# Antibody Fv substitutions against nicotinamidase

A phenylalanine on a strand of nicotinamidase was the landmark of this site, with acidic residues nearby and a loop rich in aspartate completing the surface. The binder was an antibody Fv. Every structure described here was a model of the two together, and every outcome a prediction from such models rather than a measurement.

Target sequence: MDSSVRALIVVDMQPDFMEGGPLATQAGASILPSVAERMKSEDYASIVATQDWHPAGHVSFASEHNAEPFSVIDLYGHDQVLWPDHCIQGTEGAALHPDLPWQRVSAIIRKGDNPRVDSYSGFLNNWGPDGNRPPTGLAGWLRERGITHVDCCGLARDFCVKWTAEDAAAAGFETRFLWTLTRPVDDGNDDNVRADLEKAGVQVLDTAG

Starting Fv: VH: QVQLQESGPGLVKPSETLSLTCTVSGFSLKNYLLHWVRQAPGKGLEWLGVIFSSGATKYNTPFTSRLTISVDTSKNQFSLKLSSVTAADTAVYYCARWTIFRILHWGQGTLVTVSS VL: EIVLTQSPDFQSVTPKEKVTITCRASQSVRRRLHWYQQKPDQSPKLLIKHAEDLESGIPSRFSGSGSGTDFTLTINSLEAEDAATYYCQQDKAYPLTFGQGTKLEIK

Computed backbone of the complex, before any changes:
Amino acid sequence: MDSSVRALIVVDMQPDFMEGGPLATQAGASILPSVAERMKSEDYASIVATQDWHPAGHVSFASEHNAEPFSVIDLYGHDQVLWPDHCIQGTEGAALHPDLPWQRVSAIIRKGDNPRVDSYSGFLNNWGPDGNRPPTGLAGWLRERGITHVDCCGLARDFCVKWTAEDAAAAGFETRFLWTLTRPVDDGNDDNVRADLEKAGVQVLDTAG
Amino acid sequence: QVQLQESGPGLVKPSETLSLTCTVSGFSLKNYLLHWVRQAPGKGLEWLGVIFSSGATKYNTPFTSRLTISVDTSKNQFSLKLSSVTAADTAVYYCARWTIFRILHWGQGTLVTVSS
Amino acid sequence: EIVLTQSPDFQSVTPKEKVTITCRASQSVRRRLHWYQQKPDQSPKLLIKHAEDLESGIPSRFSGSGSGTDFTLTINSLEAEDAATYYCQQDKAYPLTFGQGTKLEIK
Repeated sequence: MDSSVRALIVVDMQPDFMEGGPLATQAGASILPSVAERMKSEDYASIVATQDWHPAGHVSFASEHNAEPFSVIDLYGHDQVLWPDHCIQGTEGAALHPDLPWQRVSAIIRKGDNPRVDSYSGFLNNWGPDGNRPPTGLAGWLRERGITHVDCCGLARDFCVKWTAEDAAAAGFETRFLWTLTRPVDDGNDDNVRADLEKAGVQVLDTAG
Repeated sequence: QVQLQESGPGLVKPSETLSLTCTVSGFSLKNYLLHWVRQAPGKGLEWLGVIFSSGATKYNTPFTSRLTISVDTSKNQFSLKLSSVTAADTAVYYCARWTIFRILHWGQGTLVTVSS
Repeated sequence: EIVLTQSPDFQSVTPKEKVTITCRASQSVRRRLHWYQQKPDQSPKLLIKHAEDLESGIPSRFSGSGSGTDFTLTINSLEAEDAATYYCQQDKAYPLTFGQGTKLEIK
């Protein structure tokens, strides 16, 4: 496949999703060297990063609801996990991780900045009050550059990376999920994550072998 | 891979305190919600309580005066203590973690018999 | 407290038959209703999550339906290995509650 039509999407590589952070993934920092290596390869015409970027008091925060973290509420007719406060705009935990070669990135898609709507996917926000998932503009950005194929990596496997890959496939991109370059919030759901990705037409690449 | 292992005595005398430990391996306790559920022989499943990653607890109403659930994060261990036990507390006791999607992943269970 | 009432309590069934088990909640649980299978001396095994979503690795003869207060677990073309006790469980509100169970036996 010609690298001129392929992009890498590096999802939410931020300290708040790594060891010591409020919403740490399982061994999230361990993928930093491999993600850095992938970002330095000549396999991609474009590299795009996504960045979770919430205002203080975001609707997805358990503290906003006087609730325990990982509680679930009904939000606009859908289950909404309530998270620990994380990736608050302008904080060090919301910054893109300093050990990655961000100079190779062509665009950064900030998501979750609407205080009333959460956003897992780099392509579409979660459901808003009108029942629609507002686009981020990433699909248009990629299409204008002639991208037809995307590879997804980053954090978290079971949320933002999964939703990004599913939405990429639904938007018509040939999509690969770089399994070993992701880490989950909860690996107990990995079998379901893999099955959902395959159902969505996403090619799951397991390079651990 | 997350593993849950219940441990404790198989026999407890009436009026004493039942004490169980659930050891968790495979991930950090920071993002952890752990439940205790029991099942009397030949009976259905009964939820006892939950401990949240914050250390806060919620207990089923019949047990609020007798039940303590706690965590020792240095050992990746959860504990259950049930005081003043009777024969009615004889059951298989399970620890179960909630996944982020609120799906219970169960330990193998440990039988506790309350008998003199 | 949300009470879950299953029907029937017990059913003797013939292989290849369609089996229907119901679960009625005393108040709405929306889609926060799950179905478990439990065989003797085993931990409960998840079959259906969020009312209708089949768990990975579970045979397609199992299906779930419903929302709100009325839920159904269906086994299309029962197999001998499906003899077990089945529980519904809700996590919409604390305390978490289970139905009383439905025992299926072959023949």

Numbering is sequential along each chain and follows no antibody scheme. Binder residues are marked heavy or light, and all others belong to the target.

## Heavy F27K, W98Q and R102Y with light E55N

Heavy Phe27 and Trp98 grazed target Gln26 and Asp186, respectively. In CDR-H3, heavy Arg102 hydrogen-bonded to the Phe70 backbone and lay against Ser71 and Val72, while light Glu55 hydrogen-bonded to Asn192. The mutant was predicted to improve binding greatly and became the parent sequence.

Heavy Tyr102 now hydrogen-bonded to Asn189 and Asn192, light Asn55 kept the Asn192 bond, heavy Lys27 brushed Asp187, and heavy Gln98 had no stable partner. Nearby, heavy Ile100 left Asp186, heavy Phe101 traded Asn189 for Val72, and heavy Thr99 met Asn189. CDR-H3 may have fitted better, though no single substitution could be credited.

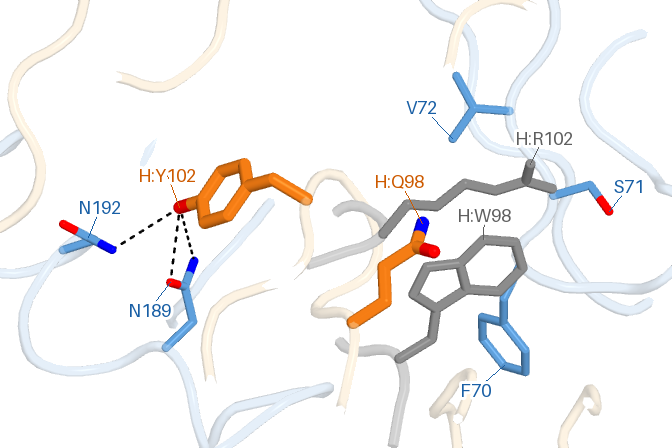
Heavy R102Y and W98Q, with old side chains gray, new ones orange, and target Phe70, Ser71, Val72, Asn189 and Asn192 blue. Each close-up shows one of several predicted models, with close polar atoms joined by dashes; the text follows the consensus of the predictions, so the two can differ.

## Heavy S53P with light E52S

Heavy Ser53 in CDR-H2 only skimmed Phe70, and light Glu52 made no lasting contact. This mutant outperformed the parent sequence in silico and replaced it. Heavy Pro53 rested against Phe70, while light Ser52 stayed uninvolved. Proline's nonpolar ring suits an aromatic face, making it the likelier contributor, although it was not introduced alone.

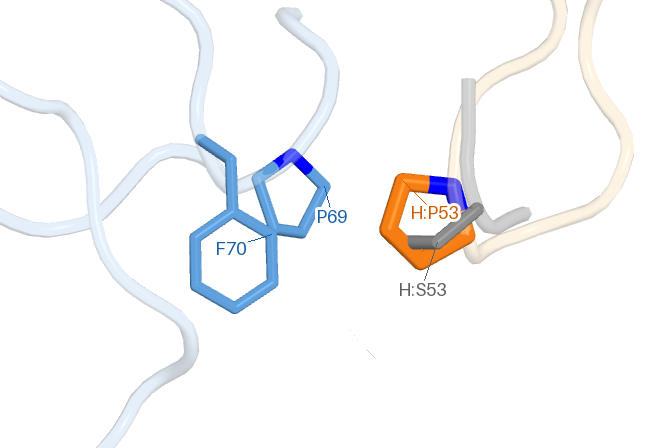
Heavy S53P beside target Pro69 and Phe70.

## Heavy Y32K and L104R

Heavy Tyr32 in CDR-H1 lay against Asp186 and hydrogen-bonded to it and to the Val185 backbone. Heavy Leu104 grazed Gly188, Asn189 and Asn192. Together the substitutions were predicted to impair binding severely.

Heavy Lys32 merely brushed Val185. Heavy Arg104 met Gly188, but heavy His105 lost that contact, and light Asn55 and Ser56 lost their bonds to target Asn192. Extra positive charge apparently could not compensate, even on an acidic surface.

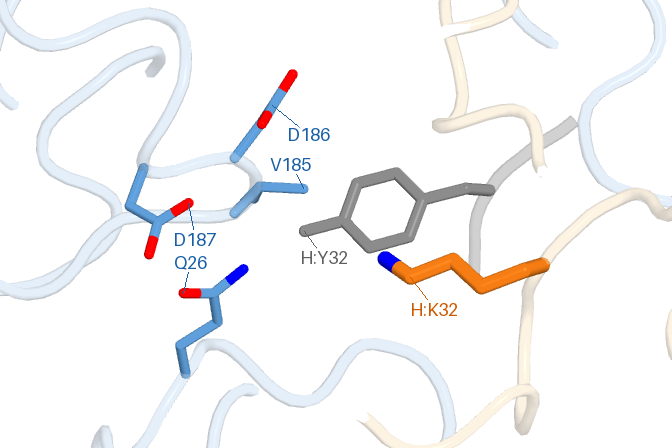
Heavy Y32K near target Gln26, Val185, Asp186 and Asp187.

## Heavy R97L

Heavy Arg97 in CDR-H3 formed a salt bridge with Asp186. With leucine there, the mutant underperformed in silico. Heavy Leu97 found no steady partner, and the missing charge pair probably outweighed a bridge gained between light Arg32 and Asp79.

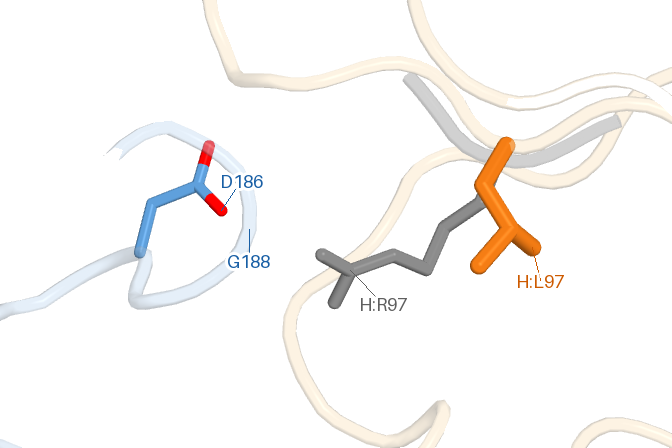
Heavy R97L with target Asp186 and Gly188.

## Heavy K27F

Heavy Lys27 in CDR-H1 lay against Asp187 and formed a salt bridge with it. Restoring phenylalanine left predicted binding about the same, so lysine stayed. The ring scarcely reached Asp187, suggesting that this bridge added little net benefit.

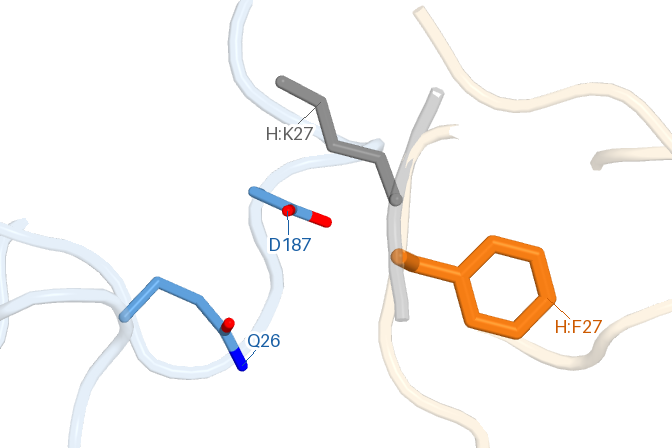
Heavy K27F near target Gln26 and Asp187.

## Light R32S

Light Arg32 in CDR-L1 rested on Val72 and Asp79. Serine was predicted to impair binding. It retained only a glancing contact with Asp79 and was probably too short to cover this patch, although light Arg30 gained contact with Gly77.

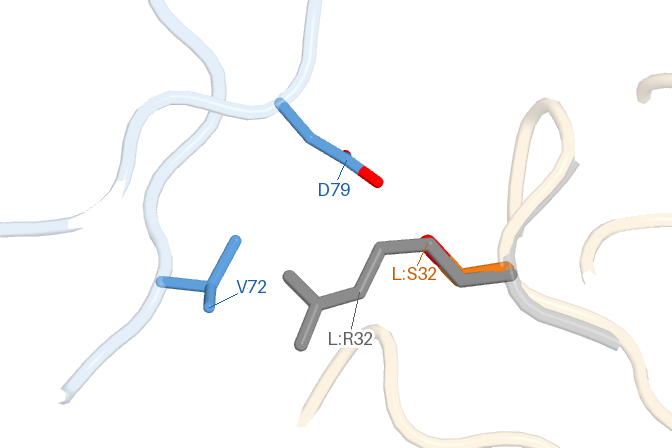
Light R32S beside target Val72 and Asp79.

## Heavy F52Q, S54Y, R97S and T99Y

Heavy Phe52 lay against Glu68, to which heavy Ser54 hydrogen-bonded. Heavy Arg97 paired with Asp186, and heavy Thr99 touched Asn189. The mutant underperformed badly in silico. It could not be placed reliably on the target, so its contacts were unknown; disturbing two patches at once was a plausible cause.

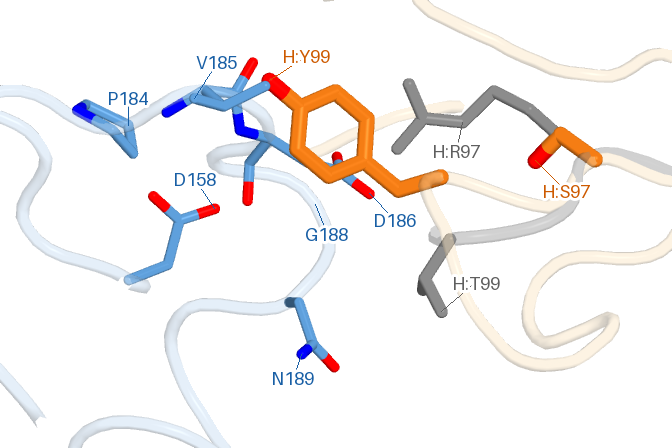
Heavy T99Y and R97S overlaid on the parent pose, near target Val185, Asp186, Gly188 and Asn189.

## Heavy F52K with light R30H, R32V and H50N

Heavy Phe52 contacted Glu68, and light Arg30 formed salt bridges with Asp74 and Asp79. Light Arg32 covered Val72 and Asp79, while light His50 grazed Asp79. Predicted binding was greatly impaired. The models gave no dependable arrangement, but removing two arginines from an acidic patch may have contributed.

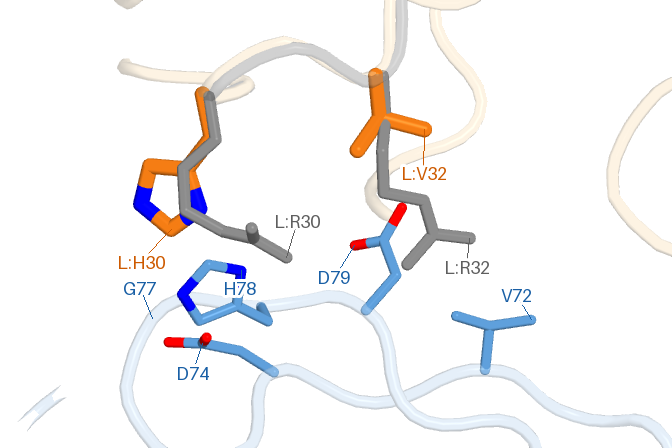
Light R30H and R32V overlaid on the parent pose, near target Val72, Asp74 and Asp79.

## Heavy K27F, L29M, L33N and Y102F

Heavy Lys27 paired with Asp187, heavy Leu29 had no regular partner, heavy Leu33 skimmed Phe70, and heavy Tyr102 hydrogen-bonded to Asn189 and Asn192. In silico, this mutant fell far below the parent sequence.

None of the new residues made more than faint contact. Heavy Phe102 lacked the hydroxyl and lost both asparagine bonds, a likely cost, though the two leucine substitutions could also have mattered.

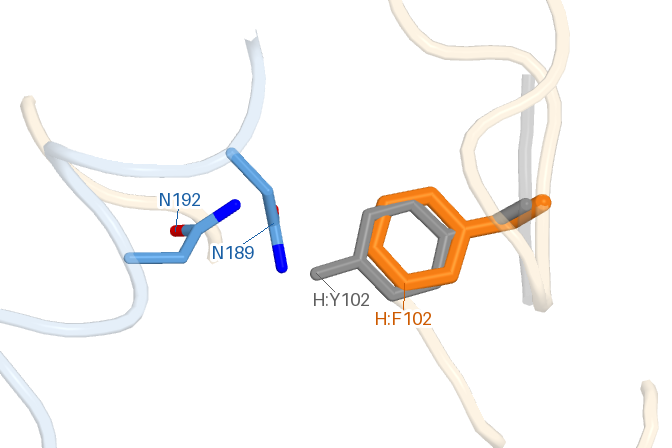
Heavy Y102F with target Asn189 and Asn192.

## Heavy N31G and T99R

Heavy Asn31 sat against Phe70, and heavy Thr99 against Asn189. Replacing both was predicted to impair binding sharply. Heavy Gly31 hardly reached Phe70, while heavy Arg99 spread across Phe70, Val185 and Asp186 and bonded to the Val185 backbone. Heavy Tyr32 lost Asp186 and heavy His105 lost Gly188, so the arginine may have crowded its neighbors while glycine loosened CDR-H1.

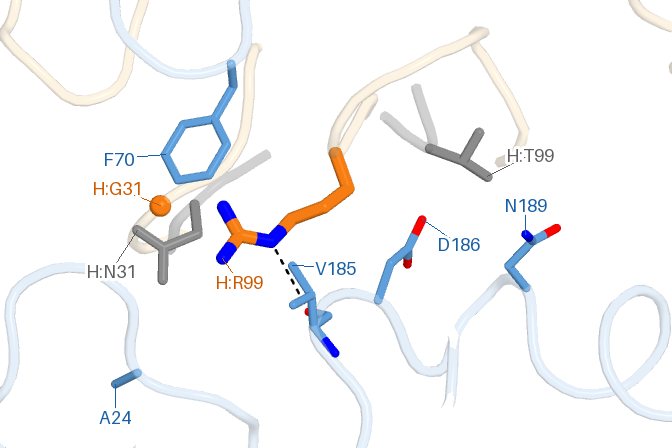
Heavy T99R and N31G among target Ala24, Phe70, Val185, Asp186 and Asn189.

## Heavy Y32V

Heavy Tyr32 still leaned on Asp186, with hydrogen bonds to it and to the Val185 backbone. The valine mutant outperformed in silico and became the parent sequence.

Heavy Val32 kept the Asp186 packing without either bond. Meanwhile, heavy Lys27 reached Gly188, the heavy Ser28 backbone bonded to Asp187, and heavy Asn31 bonded to the Ala24 backbone. A compact side chain that still packed may have let CDR-H1 settle closer.

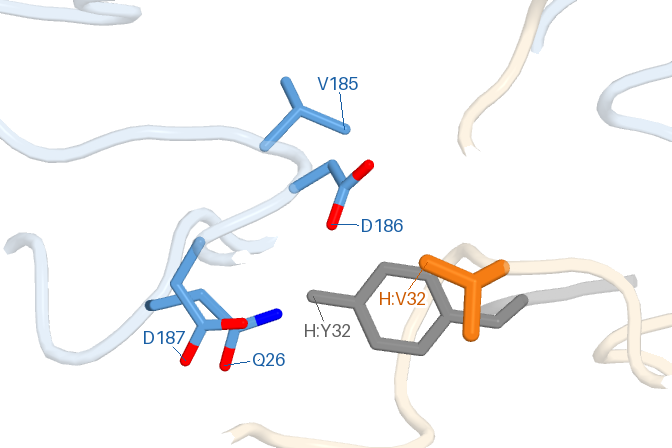
Heavy Y32V near target Gln26, Val185, Asp186 and Asp187.

## Heavy V32S and Y102L

Heavy Val32 contacted Asp186, while heavy Tyr102 lay against Asn189 and bonded to it and Asn192. The pair of substitutions was predicted to impair binding. Heavy Ser32 only grazed Asp186, heavy Leu102 had no stable contact, and heavy Ser28 lost its Asp187 bond. Either the reduced packing or the missing hydrogen bonds could have been responsible.

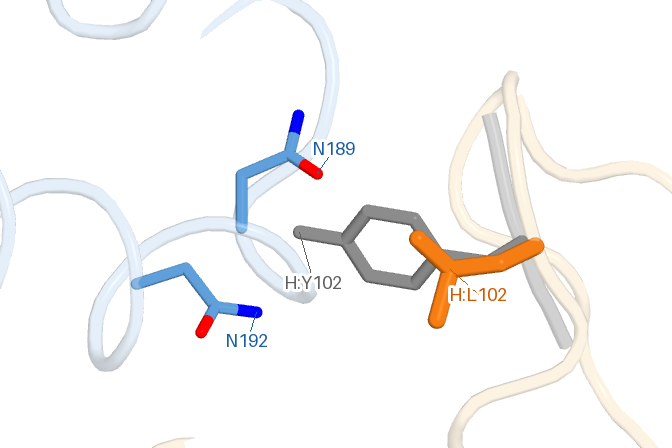
Heavy Y102L with target Asn189 and Asn192.

## Heavy K27F alongside heavy Val32

In this parent sequence, heavy Lys27 touched Asp187 and Gly188 and bonded to the Asp187 backbone. The phenylalanine mutant performed comparably in silico and was not adopted. Its ring covered both residues without the hydrogen bond, again suggesting that charge was dispensable here.

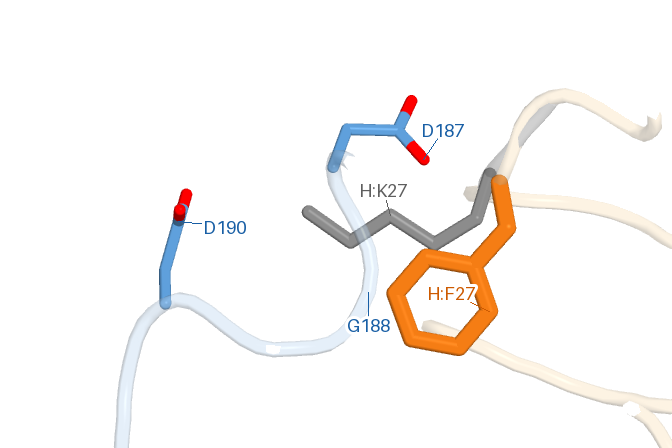
Heavy K27F beside target Asp187, Gly188 and Asp190.

## Heavy F52R

Heavy Phe52 in CDR-H2 lay against Glu68. Arginine there underperformed in silico. It also lay against Glu68, forming no salt bridge, so the contacts did not explain the decline.

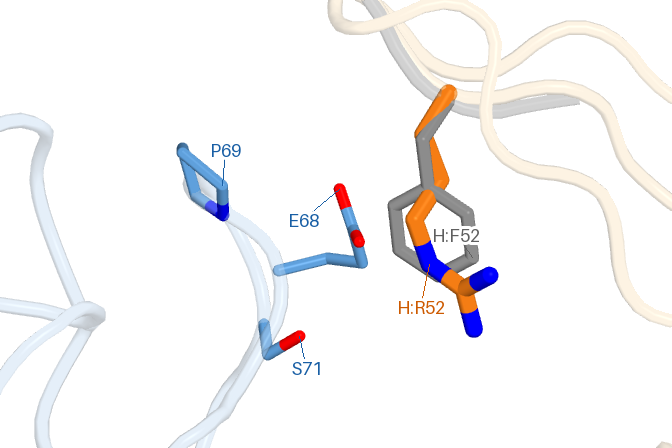
Heavy F52R near target Glu68, Pro69 and Ser71.

## Heavy K27Q and P53F

Heavy Lys27 engaged Asp187 and Gly188, and heavy Pro53 rested on Phe70. This mutant was predicted to impair binding. Heavy Gln27 still touched and bonded to Asp187, but heavy Phe53 made no lasting contact, and heavy Ser28, Asn31 and Val32 lost contacts along target Val185 to Asp187. Since heavy position 27 had tolerated change, losing the proline was the likelier cause.

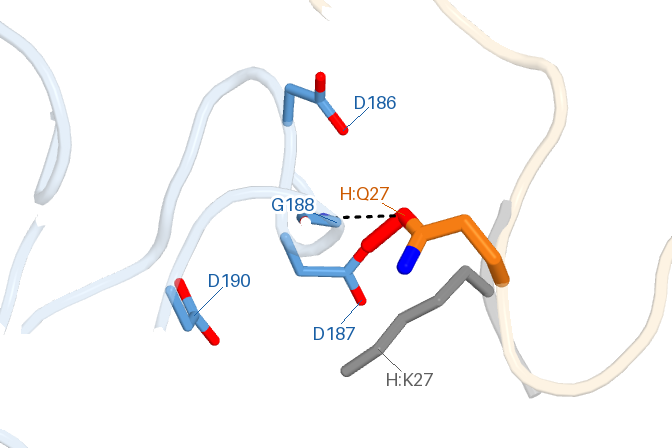
Heavy K27Q with target Asp186, Asp187, Gly188 and Asp190.

## The retained substitutions and what the target favored

The best design carried heavy F27K, Y32V, S53P, W98Q and R102Y with light E52S and E55N. It far outperformed the starting Fv in silico, and its interface was modeled with confidence.

Best Fv: VH: QVQLQESGPGLVKPSETLSLTCTVSGKSLKNVLLHWVRQAPGKGLEWLGVIFPSGATKYNTPFTSRLTISVDTSKNQFSLKLSSVTAADTAVYYCARQTIFYILHWGQGTLVTVSS VL: EIVLTQSPDFQSVTPKEKVTITCRASQSVRRRLHWYQQKPDQSPKLLIKHASDLNSGIPSRFSGSGSGTDFTLTINSLEAEDAATYYCQQDKAYPLTFGQGTKLEIK

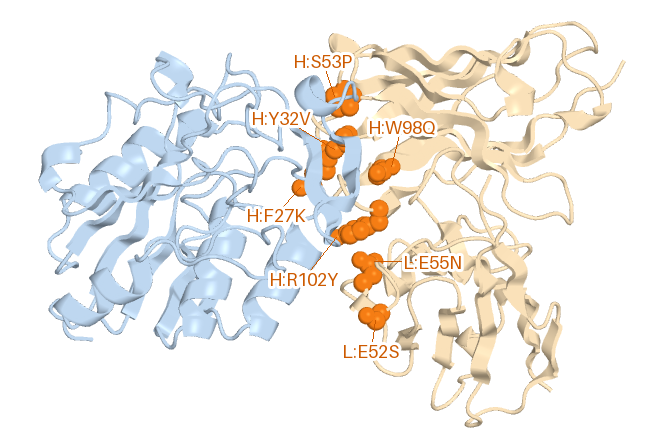
The whole complex, with the target pale blue, the binder pale orange and side chains differing from the start as orange spheres.

Around target Phe70, the predictions favored nonpolar cover from heavy Pro53 and Ile100, with heavy Phe101 on Val72, Val81 and Phe159; the latter two binder residues were never varied. They favored arginine at heavy 97 for Asp186 and Asp187, and at light 32 for Val72 and Asp79. Light Arg30 bridged Asp74 and Asp79, and heavy Tyr102 hydrogen-bonded to Asn189 and Asn192, though neither was changed alone. At heavy 32, compact valine against Asp186 was preferred to tyrosine, and at heavy 52, phenylalanine against Glu68 was preferred to arginine. Heavy 27 accepted lysine or phenylalanine.

The predictions argued against shortening the interface arginines, and against combinations that removed heavy Pro53 or the hydroxyl of heavy Tyr102. Nor did they support adding positive charge simply because the site was acidic: every mutant with a new lysine or arginine at heavy 32, 52, 99 or 104 underperformed in silico.